A binder for this site on an Fe2OG dioxygenase domain-containing protein from Pentapetalae had to satisfy several kinds of chemistry on a surface made largely of loops. One stretch presented proline, leucine, valine and tyrosine side chains beside a short strand with backbone available for hydrogen bonding. Another was more polar, offering an aspartate and exposed peptide groups.

The target sequence was: MLLQIHPGPNFCRRSTIEAFARTAATLAQSIAEILALHLGVKTRFFAENCAASSSYLRMNRYPPCPLSSLVYGIVPHTDSDFLTILHQDQIGGLQFKKNGSWLSLRPNPDALIISIGDLFQVIFNQMELQSDARLAYNLSIEHRVAAPREVERFTVAYFYCPSDDAVVQSCGKPAMYRKFSFREYRQQIQKDVEATGDKVGLSRFLI

The starting design, a minibinder of 78 residues, was: MVKFRLISFRKLLGLKSPKDDIYKLNLEDVKTGKLWYYEIPKDDISEENKKYAEENQGKDIYFDENGKIMTPEDLAKQ

In silico complex, binder last:
């Protein structure tokens, strides 16, 4: 859960991760501002609340598992951020939920995967992006990671997050969710995981 | 046969369907420390295996290649 980047003796590995982080940070901010502009949300919100220090990287290694078809390295969930930028290798295992079904995404190590998280779902509420409605229809997208069968899988994810004091609320009316700080949201998630073992997420904030 | 440390075994009430409850196993691969998550529909686990899992949380347990929990009695029949 806690992202650890272990410093190694190899500057090329460290500099490659740092380059990914800078690229992902720039891309994430650009995407967020484009979406905000289409919704009439002030783009300065992201500049004021989403400093680079608020976001984080996660590196995941999924070793091979003999029960690969039956077990998950990450259970079904939504991300608790604005959006996530993922790089994966060629091994596969990432699945997204669409219309009640799980779809496997064909791995492409030359591509980045961008998914919308919970915080943009609150902002978008029930609004649709007319020309880009395909993203809005998926809201905060539920996904899971299956275990690899024979060869380990590596991923690097960038989580675009606001500071803890940032207030997240719907840009439209009527609001589906009550407004909250990011700290309050994280604390509610932690409380639910401690009590039940699972994230409950945005349903705690329905009006 | 595959061996994992059974970190936890719990029942989850039907979260996505009105049909059925499931059992969630948090498994640790002792060699790598990787946590794996295994969900078994309640009708797919025997009462014997349910009791065995409940009694052996924190311990290593075995599974066959199809993900069936293998009790000591099951292993003795191998």
């Amino acid at each position: 859960m806690l992202l650890q980047i272990h410093p190694g003796p190899n500057f090329c590995r460290r500099s490659t991760i740092e380059a990914f982080a800078r690229t992902a940070a720039t891309l994430a901010q650009s995407i967020a501002e484009i979406l905000a502009l289409h919704l009439g949300v002030k783009t300065r919100f992201f500049a004021e609340n989403c400093a680079a220090s608020s976001s984080y990287l996660r590196m995941n290694r999924y070793p091979p598992c003999p029960l690969s078809s039956l077990v998950y390295g990450i259970v079904p969930h939504t991300d608790s951020d604005f959006l996530t930028i993922l790089h994966q290798d060629q091994i596969g295992g990432l699945q997204f939920k669409k219309n009640g079904s799980w779809l496997s995404l064909r791995p492409n190590p030359d591509a980045l995967i961008i998914s919308i998280g919970d915080l943009f779902q609150v902002i978008f509420n029930q609004m649709e992006l007319q020309s880009d409605a395909r993203l809005a229809y998926n809201l905060s997208i539920e996904h899971r990671v299956a275990a690899p069968r024979e060869v380990e899988r590596f991923t690097v994810a960038y989580f675009y997050c606001p500071s803890d004091d940032a207030v997240v609320q719907s840009c439209g009316k009527p609001a589906m969710y009550r407004k909250f700080s990011f700290r309050e949201y994280r604390q509610q998630i932690q409380k639910d995981v401690e009590a039940t073992g699972d994230k409950v997420g945005l349903s705690r904030f329905l009006i | 046969m595959v061996k994992f440390r059974l970190i936890s075994f719990r029942k989850l009430l039907g979260l996505k369907s009105p049909k059925d409850d499931i059992y969630k196993l948090n498994l640790e691969d002792v060699k790598t420390g990787k946590l794996w998550y295994y969900e078994i529909p309640k009708d797919d686990i025997s009462e014997e295996n349910k009791k065995y899992a409940e009694e052996n949380q924190g311990k290593d347990i075995y599974f066959d290649e199809n993900g069936k929990i293998m009790t000591p009695e099951d292993l003795a029949k191998q």

All structures and effects on binding described here were computed, and should be read as plausible estimates rather than measurements.

In the starting model, the binder's third strand ran along the target, with K34, W36, Y37 and Y38 in contact. Binder residues V2, F4 and F63 gathered around target L67, while R10 and K24 of the binder formed salt bridges with target D198. Each variant carried one mutation and was compared with the incumbent, the best design up to that point.

Y38W, in the binder's third strand, underperformed the starting design in silico. The tyrosine had rested against target L70 and V71, whereas the tryptophan variant could not be placed reliably on the target. An indole is chemically suited to such aliphatic neighbours, so its larger outline may have been the difficulty. The tyrosine was retained.

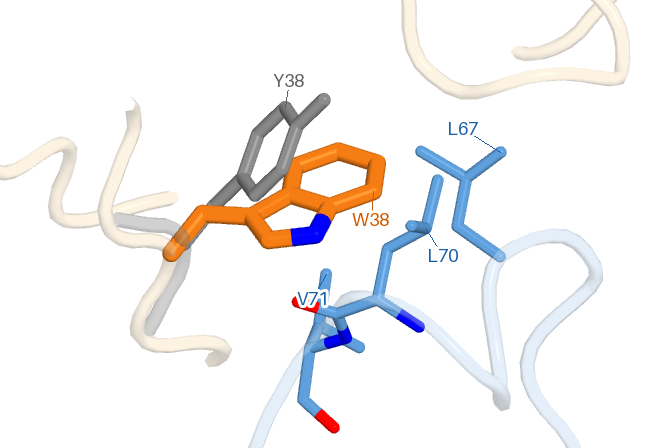
Y38W laid onto the earlier design's pose, with the old side chain in gray, the new one in orange and target L67, L70 and V71 in blue. Each close-up shows one of several predicted models, with close polar atoms joined by dashes; the text goes by what most predictions agree on, which may be fewer bonds.

In the fourth strand, F63I made no appreciable difference to the predicted stability of the complex. Isoleucine met target L67 just as phenylalanine had, which suggested that this contact called for nonpolar surface more than for an aromatic ring. The starting design remained the incumbent.

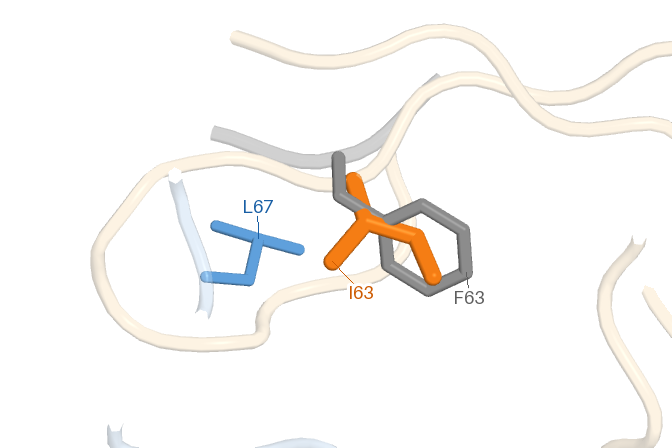
F63I on the binder, beside target L67.

The third-strand mutation Y37F performed on a par with the incumbent in silico and was not carried forward. Phenylalanine kept the main-chain hydrogen bond to the backbone of target Y72 and still lay against target G73 and V75. The tyrosine hydroxyl, the only group removed, appeared to contribute little.

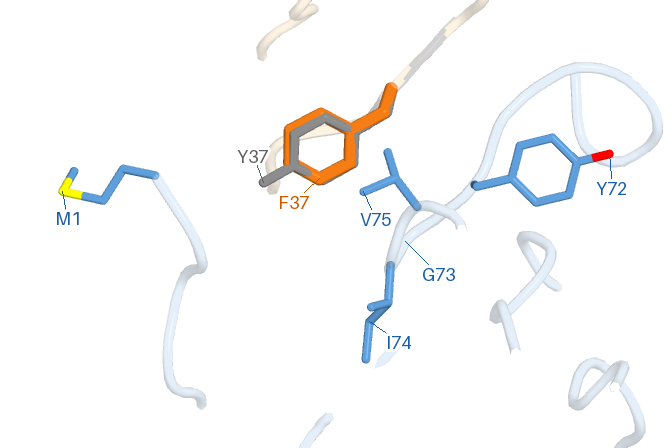
Y37F with target M1, Y72, G73, I74 and V75.

K34L, earlier in the same strand, was predicted to destabilize the complex and was set aside. Lysine had leaned on target Y62 and P63, and with leucine no dependable binding arrangement emerged. Although leucine might seem a natural partner for those rings, its branched end is wider and less adaptable than a lysine chain and may have crowded them.

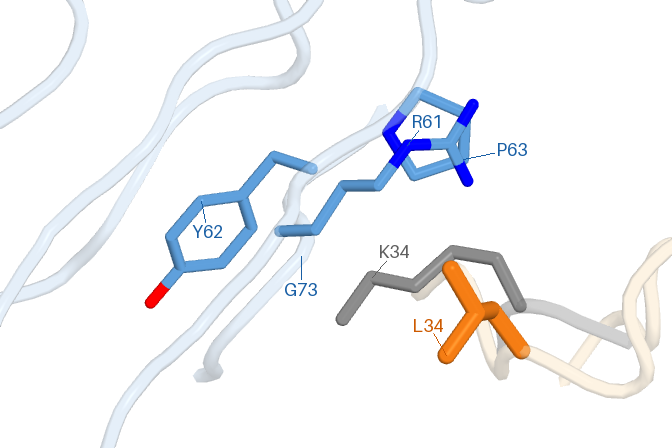
K34L near target R61, Y62, P63 and G73.

With Y37D, the design underperformed in silico, so the third strand kept its tyrosine. The backbone bond to target Y72 and the packing against target G73 and V75 gave way to an uncertain pose. Aspartate could in principle make the same backbone bond, which pointed to its side chain: a carboxylate is costly to strip of water beside a valine.

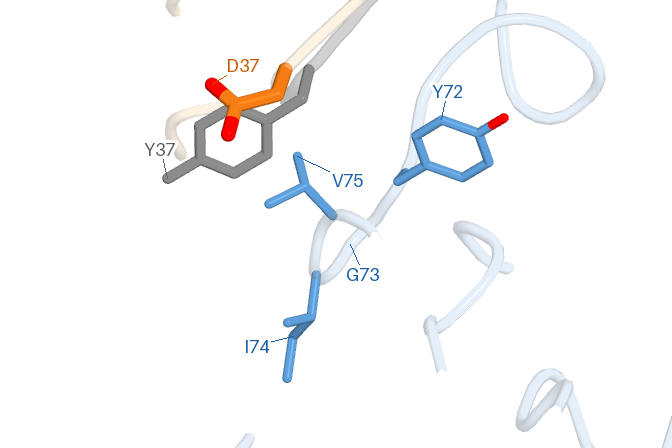
Y37D alongside target Y72, G73, I74 and V75.

Replacing the neighbouring tryptophan with serine, W36S, was predicted to destabilize the complex. Binder W36 had reached across target Y62, P63, C65, V71, Y72, G73, A147 and P148, joining segments far apart in sequence. The serine variant had no well-defined position on the target, presumably because a small polar group could not fill the space left by the indole. It was dropped.

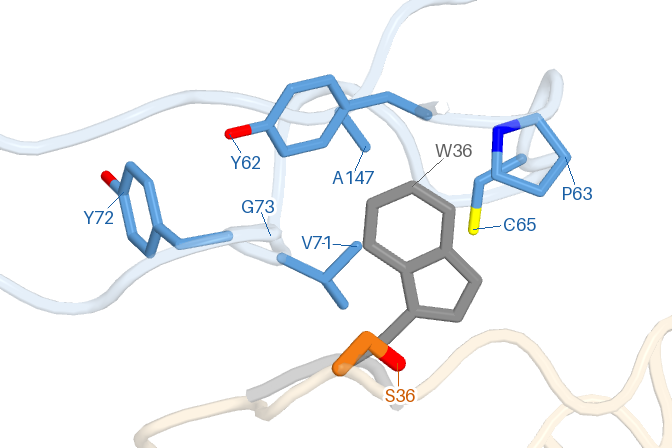
W36S superimposed on the earlier design's pose, among target Y62, P63, C65, V71, Y72, G73 and A147.

Y37T left the predicted stability about where it was. Threonine preserved the third strand's backbone bond to target Y72 and the contact with target V75, though not the one with G73. Elsewhere, binder K24 gained a hydrogen bond to the backbone of target G197. Threonine favors strand geometry and carries a methyl group, which may explain how it stood in for a much larger ring. The incumbent was unchanged.

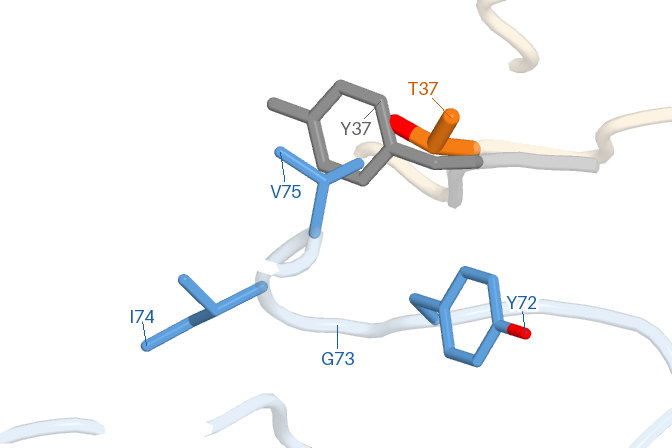
Y37T next to target Y72, G73, I74 and V75.

A proline at that position, Y37P, underperformed in silico and was not kept. Where tyrosine had paired with the backbone of target Y72, the variant yielded no trustworthy pose. Proline lacks an amide hydrogen and restricts the main chain, so it probably disturbed the strand pairing that both phenylalanine and threonine had preserved.

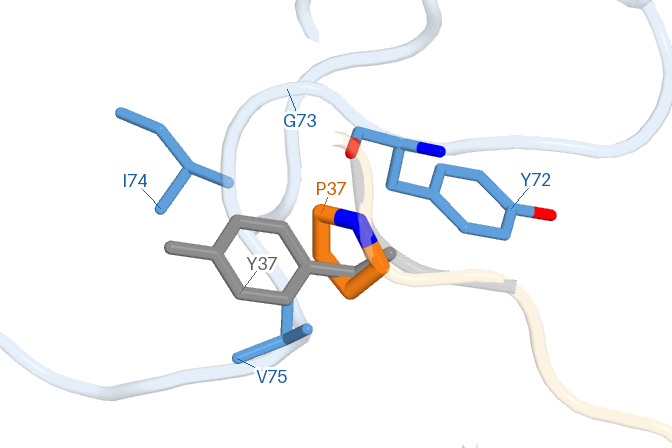
Y37P laid onto the earlier design's pose, with target Y72, G73, I74 and V75.

K24R, in the binder's second strand, was predicted to stabilize the complex. Arginine maintained the salt bridge that lysine had made with target D198 and added packing against target V75. Its longer reach and flat guanidinium group plausibly let one side chain serve both a charged and a nonpolar partner. This variant became the incumbent.

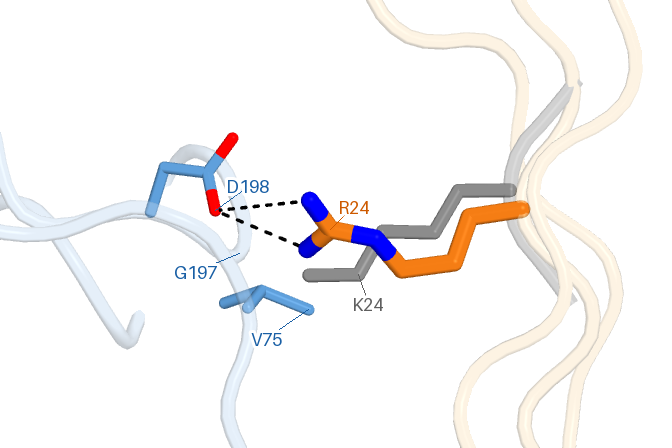
K24R with target V75, G197 and D198.

Against that new incumbent, R24V underperformed by a wide margin in silico. Arginine had engaged target V75 and D198, but the valine variant could not be positioned with any certainty. Valine generally suits a strand, yet it is short and uncharged, and the loss of reach and charge was the likely cost. Arginine stayed.

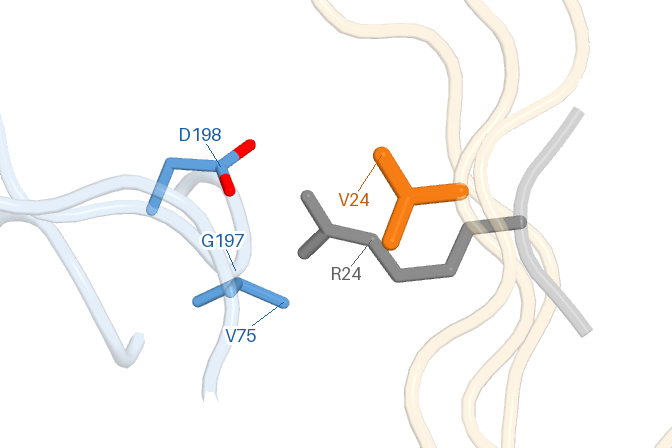
R24V with target V75, G197 and D198.

R24I was predicted to destabilize the complex and was also discarded. In place of arginine's salt bridge and packing, isoleucine made no persistent contact with the target. The binder shifted, and its Y37 lost contact with target G73. Together with the valine result, this suggested that a branched hydrocarbon could not replace a long cationic side chain here.

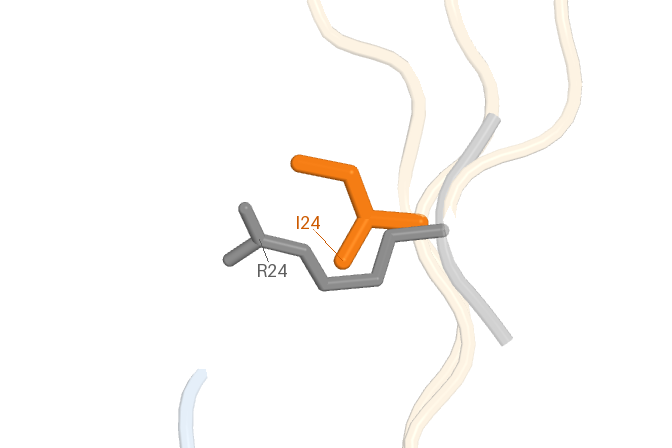
R24I with the old binder laid onto the new pose and no target residue near enough to be drawn.

The binder loop mutation G67H was predicted to destabilize the complex severely. Glycine had only grazed target L67 and L70, and histidine left the binding mode unresolved. There may have been no room for a ring, or the loop may have needed backbone angles that glycine adopts most easily; the contacts did not distinguish these possibilities. The glycine was retained.

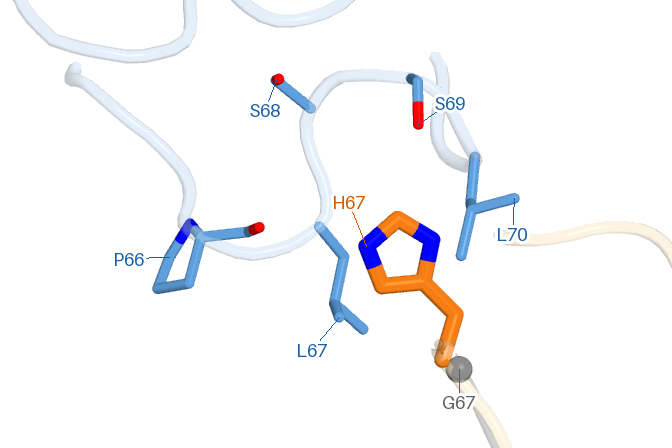
Binder mutation G67H placed on the earlier design's pose, beside target P66, L67, S68, S69 and L70.

K34G, in the third strand, greatly outperformed the incumbent in silico. Lysine had packed against target P63 in the incumbent, whereas glycine only brushed it. Meanwhile, binder T32 gained a backbone hydrogen bond to target R61, binder R10 gained a hydrogen bond to the backbone of target A195, and binder W36 lost its contact with target Y72. Removing the side chain may have let the adjoining loop settle closer, a reading consistent with the poorer result for bulky leucine. K34G joined K24R in the incumbent.

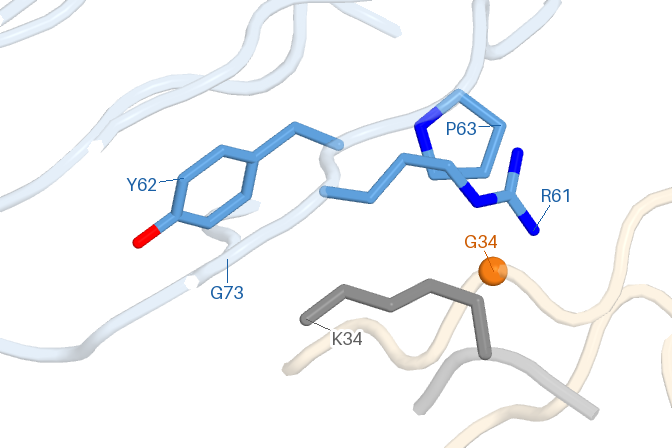
K34G near target R61, Y62, P63 and G73.

Next door, G33W underperformed heavily in silico and was not adopted. The binder's glycine had made only glancing contact with target R61 and P63, and no credible pose was found with tryptophan. The large ring could have obstructed the close approach around target R61 or distorted the entry into the third strand. As at binder position 67, a light contact did not imply spare room.

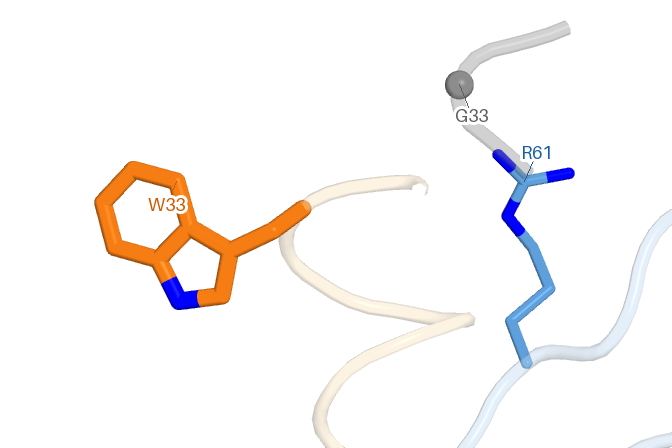
G33W overlaid on the earlier design's pose, with target R61.

Shortening a first-strand side chain through L12V was predicted to stabilize the complex. Leucine had skimmed target T196, G197 and D198, while valine packed against G197 and D198. Binder L13 now rested on target T196 and made a backbone-to-backbone hydrogen bond with it, and binder R10 moved its hydrogen bond from the backbone of target A195 to that of V193. The compact, strand-favoring valine probably allowed the two main chains to draw together. The mutation was added to the incumbent.

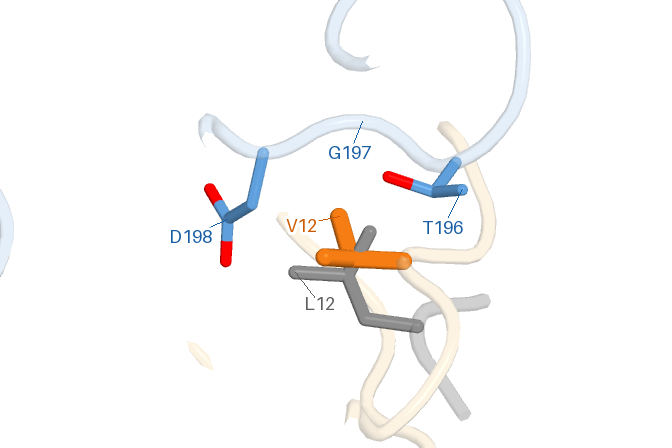
L12V beside target T196, G197 and D198.

Y38D brought a large predicted destabilization, and the incumbent stood. The third-strand tyrosine had covered target L70 and V71, but the aspartate variant had no reliable placement. It likely suffered both from losing that cover and from bringing a charge to a nonpolar patch. With tryptophan also disfavored, the position appeared sensitive to size as well as polarity.

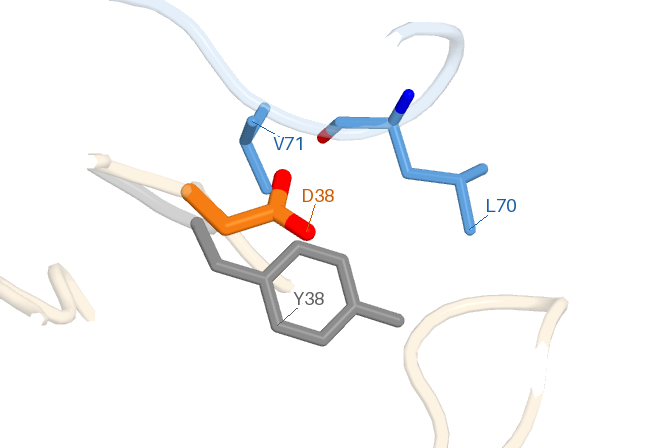
Y38D laid onto the earlier design's pose, with target L70 and V71.

F63L roughly matched the incumbent in silico and did not replace it. Leucine preserved the fourth strand's contact with target L67, and binder W36 regained contact with target Y72 without evident benefit. Like isoleucine before it, leucine seemed to supply enough nonpolar surface.

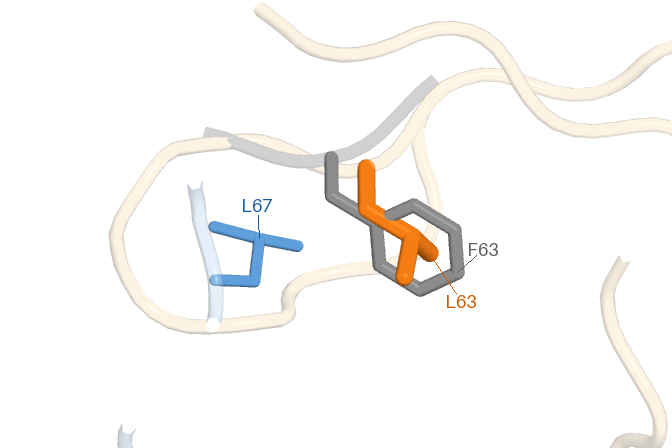
F63L on the binder, beside target L67.

The charge reversal K11E, in the first strand, was predicted to be essentially neutral. Lysine and glutamate alike made only marginal contact with target T196, and neither formed a salt bridge with the target, which probably explained why the sign of the charge mattered so little. The lysine was left in place.

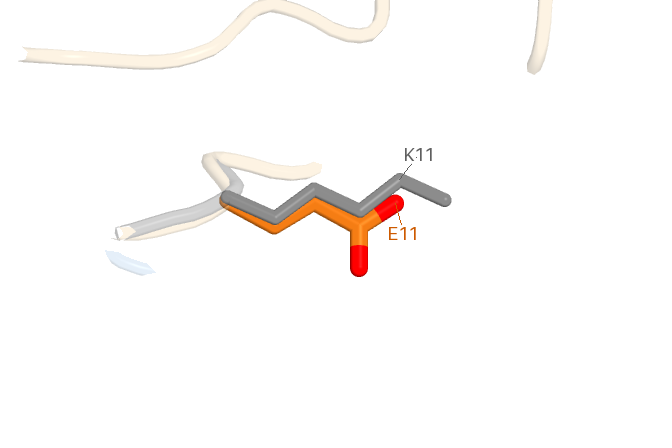
K11E, with no target residue close enough to be drawn.

The best design overall combined K24R, K34G and L12V. It far outperformed the starting design in silico, and its interface was predicted with confidence.

Its sequence was: MVKFRLISFRKVLGLKSPKDDIYRLNLEDVKTGGLWYYEIPKDDISEENKKYAEENQGKDIYFDENGKIMTPEDLAKQ

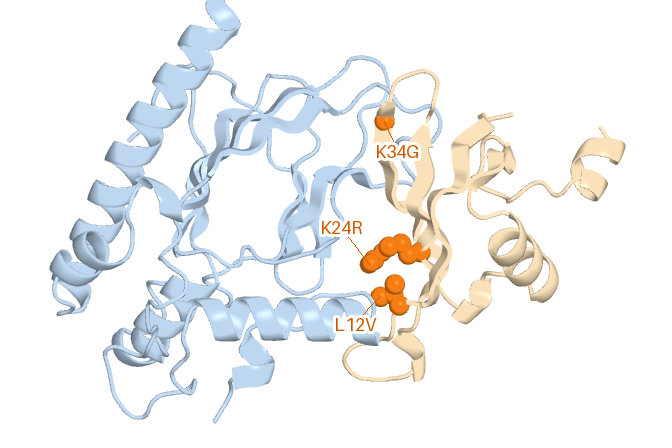
The whole final complex, with the target in pale blue, the binder in pale orange and the side chains that differ from the start as orange spheres.

On the nonpolar part of the site, the predictions favored a binder strand paired with the backbone of target Y72, with tryptophan at position 36 spanning the surface from target Y62 and P63 to A147 and P148, and tyrosine at 38 covering target L70 and V71. Binder position 37 accepted tyrosine, phenylalanine or threonine, all of which kept the backbone bond and touched target V75. Binder position 63 accepted phenylalanine, isoleucine or leucine against target L67. Binder V2 and F4 also packed there, but were never varied.

On the polar part, the predictions favored arginine at binder position 24, which in the final model paired with target D198, lay against V75 and hydrogen-bonded to the backbone of G197. They also preferred smaller residues where the chains came close: valine at binder position 12, accompanied by hydrogen bonds from binder R10 and L13 to the target backbone, and glycine at 34, accompanied by the bond from binder T32 to target R61. The changes to avoid in the binder, on this computed evidence, were bulky replacements for G33 and G67, leucine at 34, serine at 36, aspartate at 37 or 38, proline at 37, tryptophan at 38, and short hydrophobic side chains at 24.